The target was a DUF1801 domain-containing protein from Actinomycetes.

Target sequence: MAPQFATIDDYIASYPDDVQSILEEVRRTIRSAVPAPGETISYAMPTITLDGKPLVYFAAWKQHIGLYPIPRADEATERDLAPYRSTKDTVKLPFDKPIPYDLVKRLAELLVTKRAENAD

Starting nanobody, numbered sequentially along the chain: QVQLVESGGGLVQAGGSLRLSCAASGRDVDDYIFAWFRQAPGKEREFVAAVAGEVGANYADSVKGRFTISRDNAKNTVFLQMNSLKPEDTAVYYCAAISPDGFDGFDWKDGYWGQGTQVTVSS

Modelled complex:
């Protein structure tokens, strides 16, 4: 039997209840920052789109939520991000600590701003 | 820093099955996306399937329902179960791994690739 996820709903439903709650809140938080957001699955990961193009990927791993890509932010935001930065543009949000949803929202806003700058 | 070794290719009759394996070694591979690509003679390399996280999978339309990708994180091995094989599935199959870094999506050319394993499906 092949596990295939066509939607973020199906992806989230495959996890235990506590991980589902985190994934739903991450999803909701990102969507709240994106104008007219879309959803898809790309490279086997939940993907929020803007104007039909991937904006941010998120996924549950064994011990954390991964967020990609998270480019360099301003200095204040980077200070807040420092505990969660992994390699390059990867942010890891461990399950064993409170998830910083306010920071997730700021990151989604950053991505929207960066998209607008690059469209010029 | 990541090495990928494919195995399990071969010659099989149409309607048959094969299981490809990709052994991954290296540090920090737990957060990589793994995928299978294939390249038939005279064609461009094409996506077959990807796996990320514990259970997520994604397939090309041409293989949905016939192929299953899976991952054994304890052994750092990715599998491609190929059932109901057709002559059109004849190709060199490549295992690939990429970190999800990058701003505008993933650039598979910057990922790690195996040497490839030949799959030939005879009619």
């Amino acid at each position: 039997m092949a596990p295939q996820f066509a939607t973020i709903d199906d992806y989230i439903a495959s996890y235990p209840d506590d991980v589902q709650s985190i994934l739903e809140e991450v999803r909701r938080t990102i969507r709240s920052a994106v104008p007219a957001p879309g959803e898809t699955i790309s490279y086997a990961m939940p993907t929020i789109t803007l104007d039909g193009k991937p904006l941010v990927y998120f996924a549950a791993w064994k011990q954390h939520i991964g967020l990609y890509p998270i480019p360099r932010a301003d200095e204040a935001t980077e200070r807040d991000l420092a505990p969660y930065r992994s390699t390059k543009d990867t942010v890891k949000l461990p399950f064993d600590k409170p998830i910083p949803y306010d920071l997730v929202k700021r990151l989604a806003e950053l991505l929207v701003t960066k998209r607008a700058e690059n469209a010029d | 820093q990541v090495q990928l070794v494919e195995s399990g290719g071969g010659l099989v009759q149409a309607g048959g099955s094969l299981r490809l394996s990709c052994a991954a070694s290296g540090r920090d591979v737990d957060d990589y996306i793994f995928a299978w690509f294939r390249q038939a003679p005279g064609k461009e390399r094409e996506f077959v399937a990807a796996v990320a996280g514990e259970v997520g999978a994604n397939y090309a339309d041409s293989v949905k329902g016939r192929f299953t990708i899976s991952r054994d994180n304890a052994k750092n091995t990715v599998f491609l179960q190929m059932n109901s094989l057709k002559p059109e599935d004849t190709a060199v199959y490549y295992c690939a791994a990429i970190s999800p870094d990058g701003f505008d999506g993933f650039d598979w050319k910057d990922g790690y690739w195996g040497q490839g394993t030949q799959v030939t499906v005879s009619s």

All structures and effects on binding reported here were computed, not measured.

The first step was D31E+V55Y. In the binder, Asp31 of CDR1 had formed a salt bridge with target Lys92, and Val55 of CDR2 had rested against target Tyr15. Per the model, the pair probably enhanced recognition greatly, and it was carried forward. The pose shifted, Glu31 kept the salt bridge, and Tyr55 lay across target Ser14, Tyr15 and Pro16, with a backbone hydrogen bond to Tyr15. The ring plausibly covered this patch better than valine, although neither replacement was tested alone.

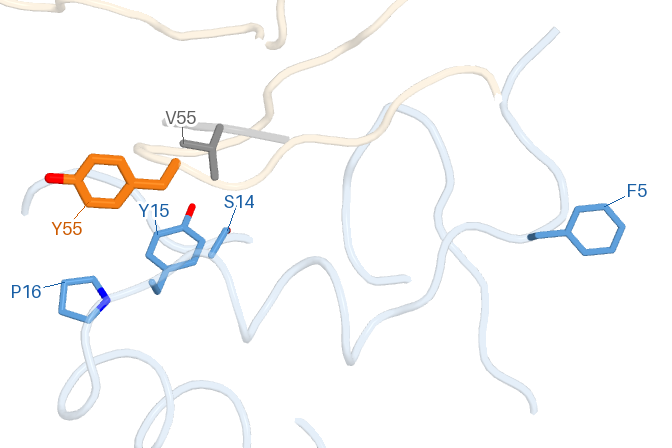
V55Y beside target Ser14, Tyr15 and Pro16, with the old side chain gray, the new one orange and target residues blue. Only one of the repeated predictions is pictured each time, with dashes for its possible hydrogen bonds; some don't hold up in repeat predictions, and the text doesn't count them.

In G56I+D101E, binder Gly56 had hydrogen-bonded through its backbone to target Tyr15, and Asp101 of CDR3 had hydrogen-bonded to target Thr87 and Thr90. By the model's reckoning, the variant was a far weaker binder than the best design so far. It could not be placed reliably, so crowding by isoleucine and overreach by the longer acid remained conjectures.

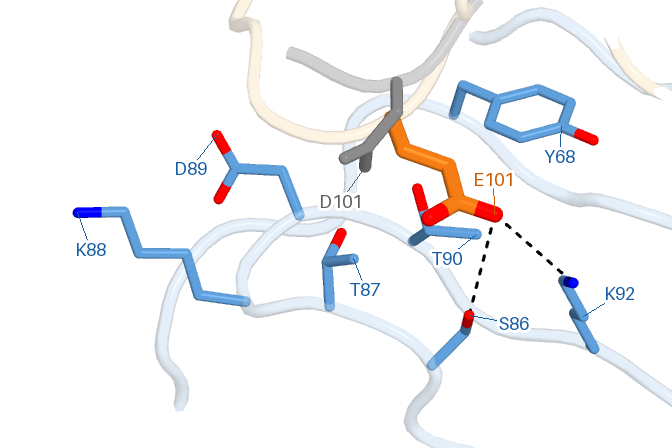
D101E near target Thr87, Thr90 and Lys92.

The next step was A57V+I98V+D107E. Binder Ala57 had lacked a stable partner, while in CDR3 Ile98 had leaned on target Tyr43 and Asp107 had grazed it. The variant gave a predicted loss of affinity and was dropped. Val57 only brushed the target, and neither Val98 nor binder Ile33 held against Tyr43, suggesting that poorer nonpolar cover of this ring contributed.

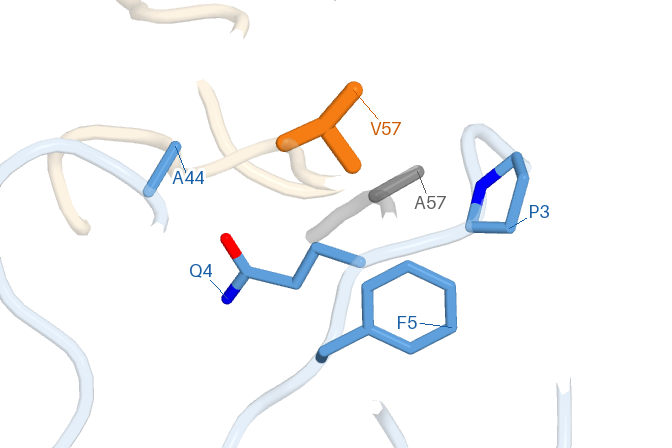
A57V near target Pro3, Gln4, Phe5 and Ala44.

E31M+A52Y+D101Q altered the binder acids that had engaged target Lys92, Thr87 and Thr90, along with Ala52, which had nestled against target Ala44 and Met45. Per the model, it probably impaired recognition severely. No dependable pose emerged; the removal of two charges or the added bulk could have been responsible.

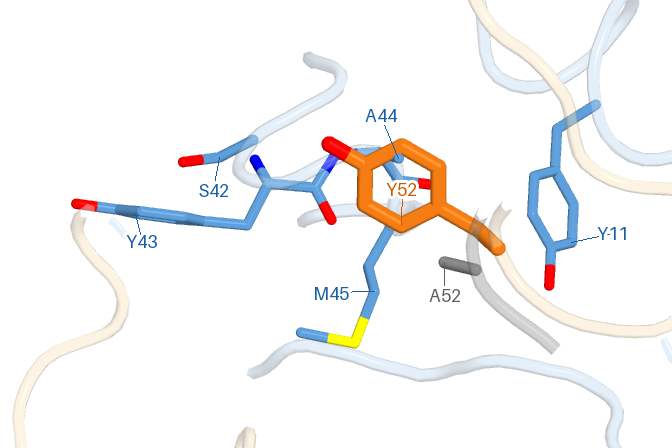
A52Y laid onto the earlier design's pose, near target Tyr11, Ala44 and Met45.

A57V+I98V revisited the binder's unengaged Ala57 and its Ile98, beside target Tyr43, leaving Asp107 alone. The model judged it a weaker binder than the best design so far. Val57 again made only glancing contact, and binder positions 33 and 98 again lost Tyr43, so these losses did not require D107E.

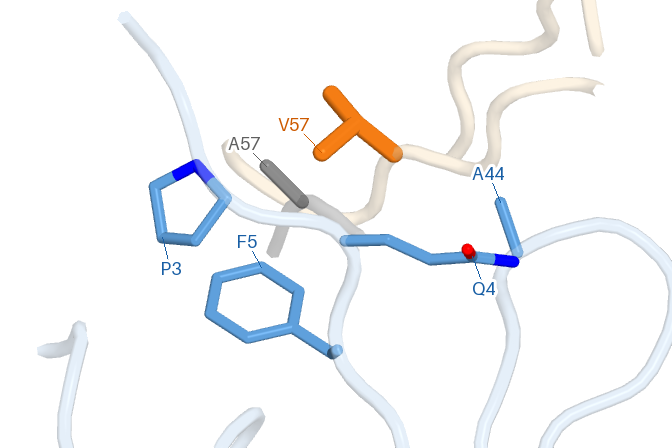
A57V with target Pro3, Gln4, Phe5 and Ala44.

E54I+Y55G+N58D lay within CDR2. Glu54 had contacted target Tyr15, Ala60 and Lys62, Tyr55 had covered target Ser14 to Pro16, and Asn58 had met target Ala6 and Ala44. Predicted affinity fell. Ile54 settled against Tyr15 and Asp58 against target Gln4 and Ala44, but Gly55 kept only its backbone hydrogen bond. The new contacts may not have compensated for the missing ring.

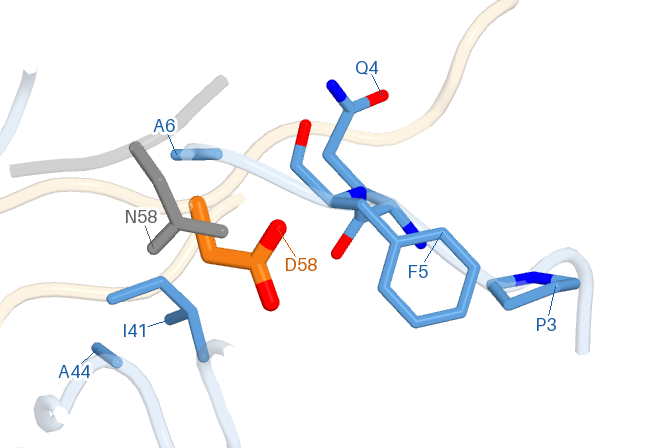
N58D near target Gln4, Ala6 and Ala44.

In D30G+G56S, binder Asp30 had skimmed target Trp61, and the Gly56 backbone had bonded to target Tyr15. Per the model, recognition was probably much impaired. With no trustworthy pose, contacts could not explain the result, although adding or removing a glycine can change the shapes a loop adopts.

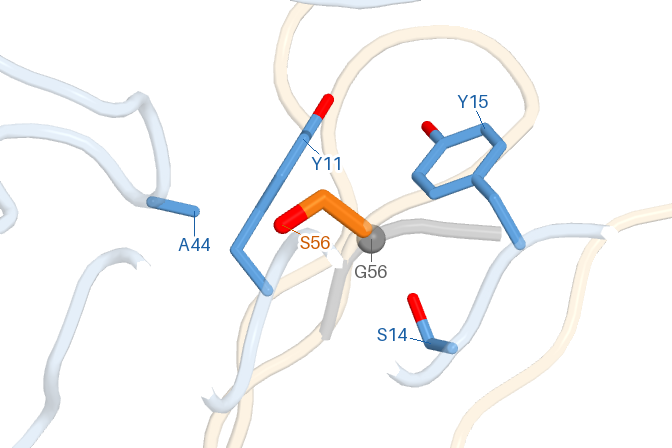
G56S laid onto the earlier design's pose, near target Tyr11, Tyr15 and Ala44.

A52Y+G53I enlarged two CDR2 neighbors. Ala52 had sat against target Ala44 and Met45, with backbone hydrogen bonds to target Tyr11 and Tyr15, and Gly53 had lightly touched both tyrosines. By the model's reckoning, this was a far weaker binder than the best design so far. No convincing complex formed, perhaps because this part of the loop lay too close to the target for large side chains.

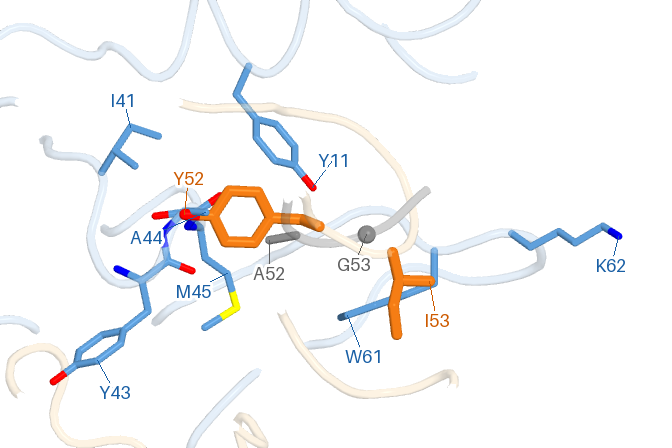
A52Y+G53I laid onto the earlier design's pose, near target Tyr11, Met45 and Trp61.

In V29L+A57V+D107E, neither Val29 nor Ala57 of the binder had made lasting contact, and Asp107 had only grazed target Tyr43. The variant gave a predicted gain in affinity and became the best design so far. Val57 packed against target Phe5, while Leu29 remained unengaged and Glu107 marginal. Binder Glu31 added contact with target Trp61 and a hydrogen bond to His64, and binder Asn58 reached target Ile41, although CDR2 lost some backbone hydrogen bonds. The new packing and the fuller engagement of CDR1 may both have helped, but no single replacement could be credited.

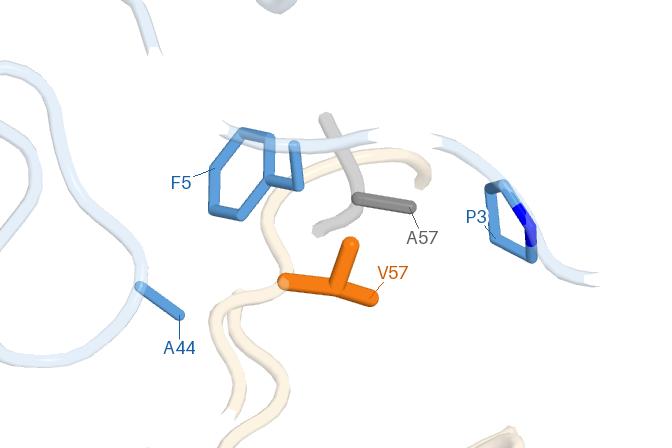
A57V near target Pro3, Phe5 and Ala44.

Y55D+D101S+F106P followed. Binder Tyr55 had covered target Ser14 and Tyr15, Asp101 had bonded to target Thr87 and Thr90, and Phe106 of CDR3 had lain among target Tyr43, Met45 and Tyr57. Per the model, the replacements probably damaged recognition badly. The pose was unresolved, but removing two aromatic rings and shortening a hydrogen-bonding side chain plausibly weakened both loops' hold.

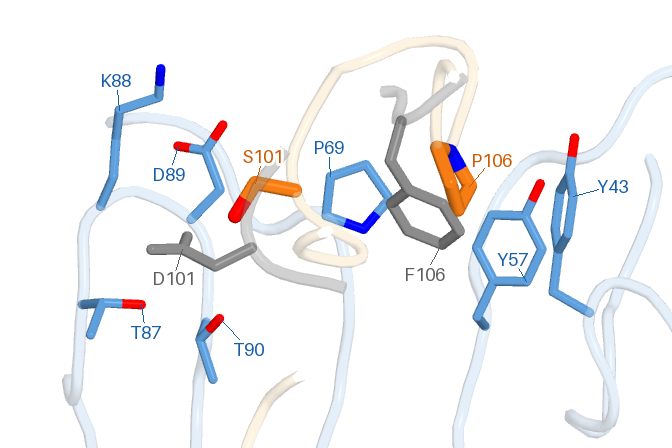
D101S+F106P near target Tyr43, Tyr57, Thr87 and Thr90.

Y55F+V57A removed the hydroxyl of binder Tyr55, beside target Ser14 and Tyr15, and trimmed Val57, which had met target Phe5. The model rated it a much weaker binder than the best design so far. Phe55 retained only Ser14, Ala57 merely brushed target Gln4, and binder Ile98 lost target Tyr43. Both the hydroxyl and the valine may have helped seat CDR2; their shares were not separated.

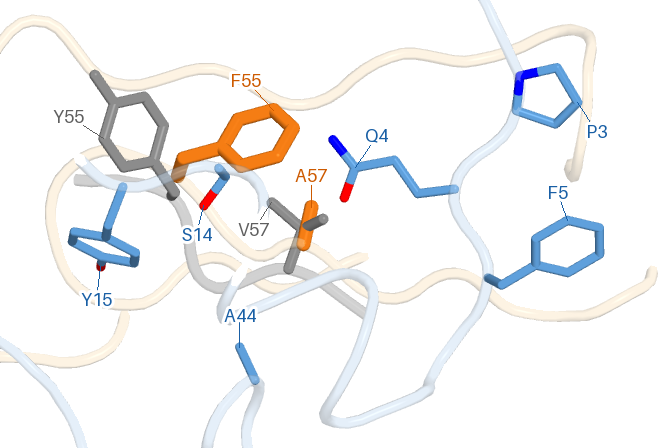
Y55F+V57A near target Gln4, Phe5, Ser14 and Tyr15.

Y55G+G56L+V57T changed the same two binder residues and the intervening Gly56, which had skimmed target Phe5, Tyr11, Tyr15 and Ala44. The predicted loss of affinity was large. Leu56 packed against target Tyr11, Ile41 and Ala44, but Gly55 disengaged and Thr57 made only faint contact. Binder Ile33 and Ile98 also left target Tyr43, suggesting that moving bulk along CDR2 disturbed the wider fit.

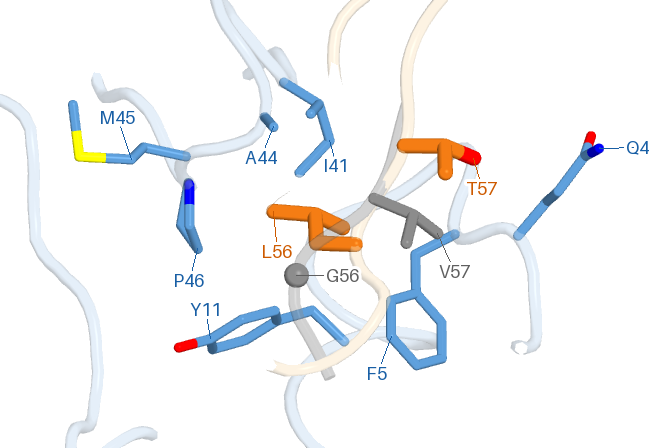
G56L+V57T near target Phe5, Tyr11, Ile41 and Ala44.

In E31D+N58W, binder Glu31 had engaged target Trp61, His64 and Lys92, and Asn58 had touched target Ile41 and hydrogen-bonded to the Ala44 backbone. Per the model, recognition probably suffered greatly. Asp31 kept only Trp61, and Trp58 lay against target Tyr43 and Ala44 without the hydrogen bond, while binder Ile33 and Ile98 lost Tyr43. Aspartate had reached Lys92 in the starting design, so its shortness was an incomplete explanation; the bulky indole may also have displaced the loops.

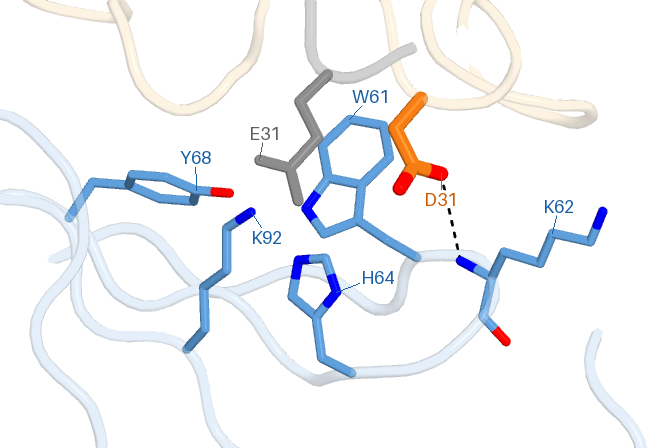
E31D near target Trp61, His64 and Lys92.

G56F+V57T+N58D replaced the binder's lightly engaged Gly56, Val57 beside target Phe5, and Asn58 beside target Ile41 and Ala44. By the model's reckoning, it bound more weakly than the best design so far. Phe56 met target Tyr11, Ile41 and Ala44, but Thr57 had no stable partner and Asp58 lost the hydrogen bond. More polar residues seemed ill suited to this largely nonpolar patch.

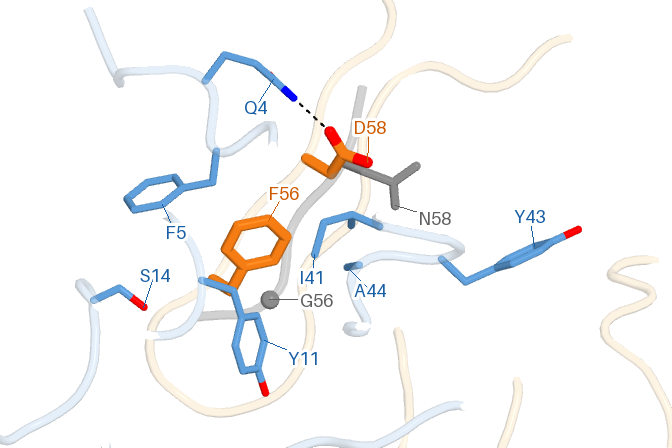
G56F+N58D near target Phe5, Tyr11, Ile41 and Ala44.

In G53S+P100S, binder Gly53 had grazed target Trp61, and Pro100 of CDR3 had rested on target Tyr68. Predicted affinity dropped sharply. Ser53 found no partner, while Ser100 touched Trp61 and bonded through its backbone to Tyr68. The pose shifted, and binder Glu31 lost target His64 and Lys92. Glycine and proline both shape loops, so either replacement could have caused the movement.

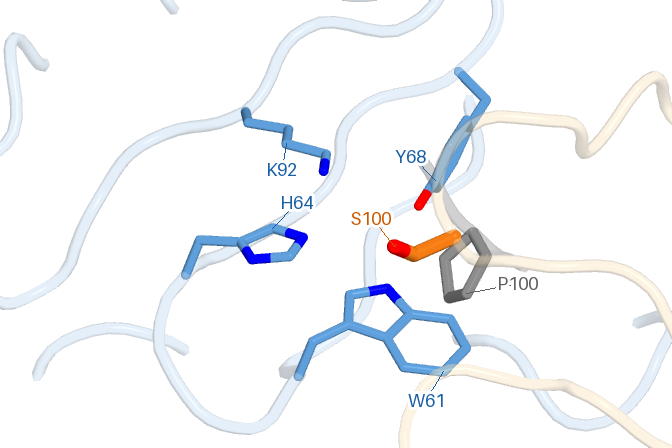
P100S near target Trp61 and Tyr68, with the old binder laid onto the new pose.

I98V+D104F lay in CDR3, where Ile98 had packed against target Tyr43 and Asp104 had just reached target Asp89. Per the model, the pair probably enhanced recognition, and it was kept. Val98 retained Tyr43 this time, and Phe104 rested against Asp89. Removing an acid from beside another acid may have relieved repulsion while the ring added contact, although D104F was not tested alone.

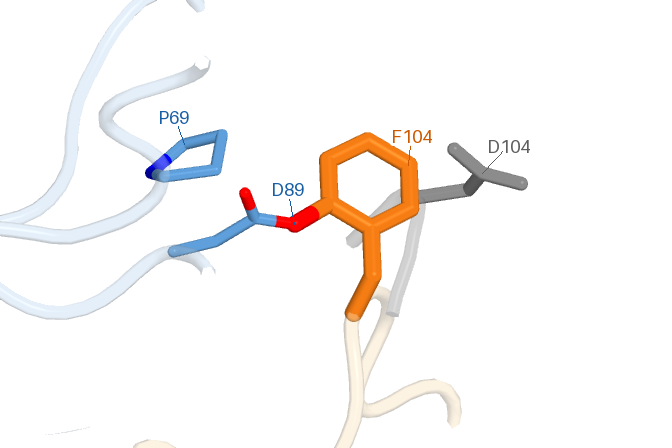
D104F near target Pro69 and Asp89, with the old binder laid onto the new pose.

The best design overall was thus V29L+D31E+V55Y+A57V+I98V+D104F+D107E, which had a confidently modelled interface and was predicted to bind far better than the starting nanobody.

Final sequence: QVQLVESGGGLVQAGGSLRLSCAASGRDLDEYIFAWFRQAPGKEREFVAAVAGEYGVNYADSVKGRFTISRDNAKNTVFLQMNSLKPEDTAVYYCAAVSPDGFFGFEWKDGYWGQGTQVTVSS

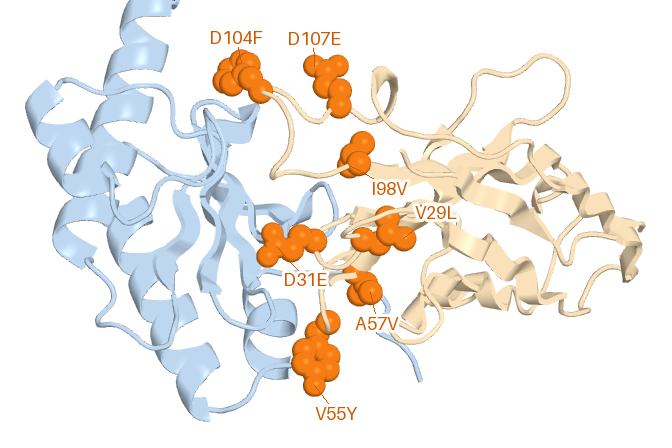
The whole final complex, with the target pale blue, the binder pale orange and side chains that differ from the start as orange spheres.

The predictions favored a binder that engaged this target through all three loops. Nonpolar and aromatic side chains at binder positions 33, 98, 106 and 108 surrounded target Tyr43, with Ile33 and Phe106 also covering target Met45. Binder acids supplied polar anchors, Glu31 at target His64 and Lys92 and Asp101 at target Ser86, Thr90 and Lys92. The favored CDR3 also placed Pro100 on target Tyr68 and a phenylalanine, in place of an acid, at position 104 beside target Asp89. In CDR2, the preferred combination was Tyr55 over target Ser14 and Tyr15, a modest nonpolar residue at 57 near the target's N-terminus, and Asn58 bonded to the backbone of target Ala44.

The predictions disfavored variants that enlarged binder Ala52, Gly53 or Gly56, replaced Tyr55, Asn58, Pro100 or Asp101, or pulled Ile33 away from target Tyr43. Because every step combined replacements, these preferences were inferred from combinations and could depend on the surrounding sequence, as the mixed fortunes of A57V and I98V illustrated.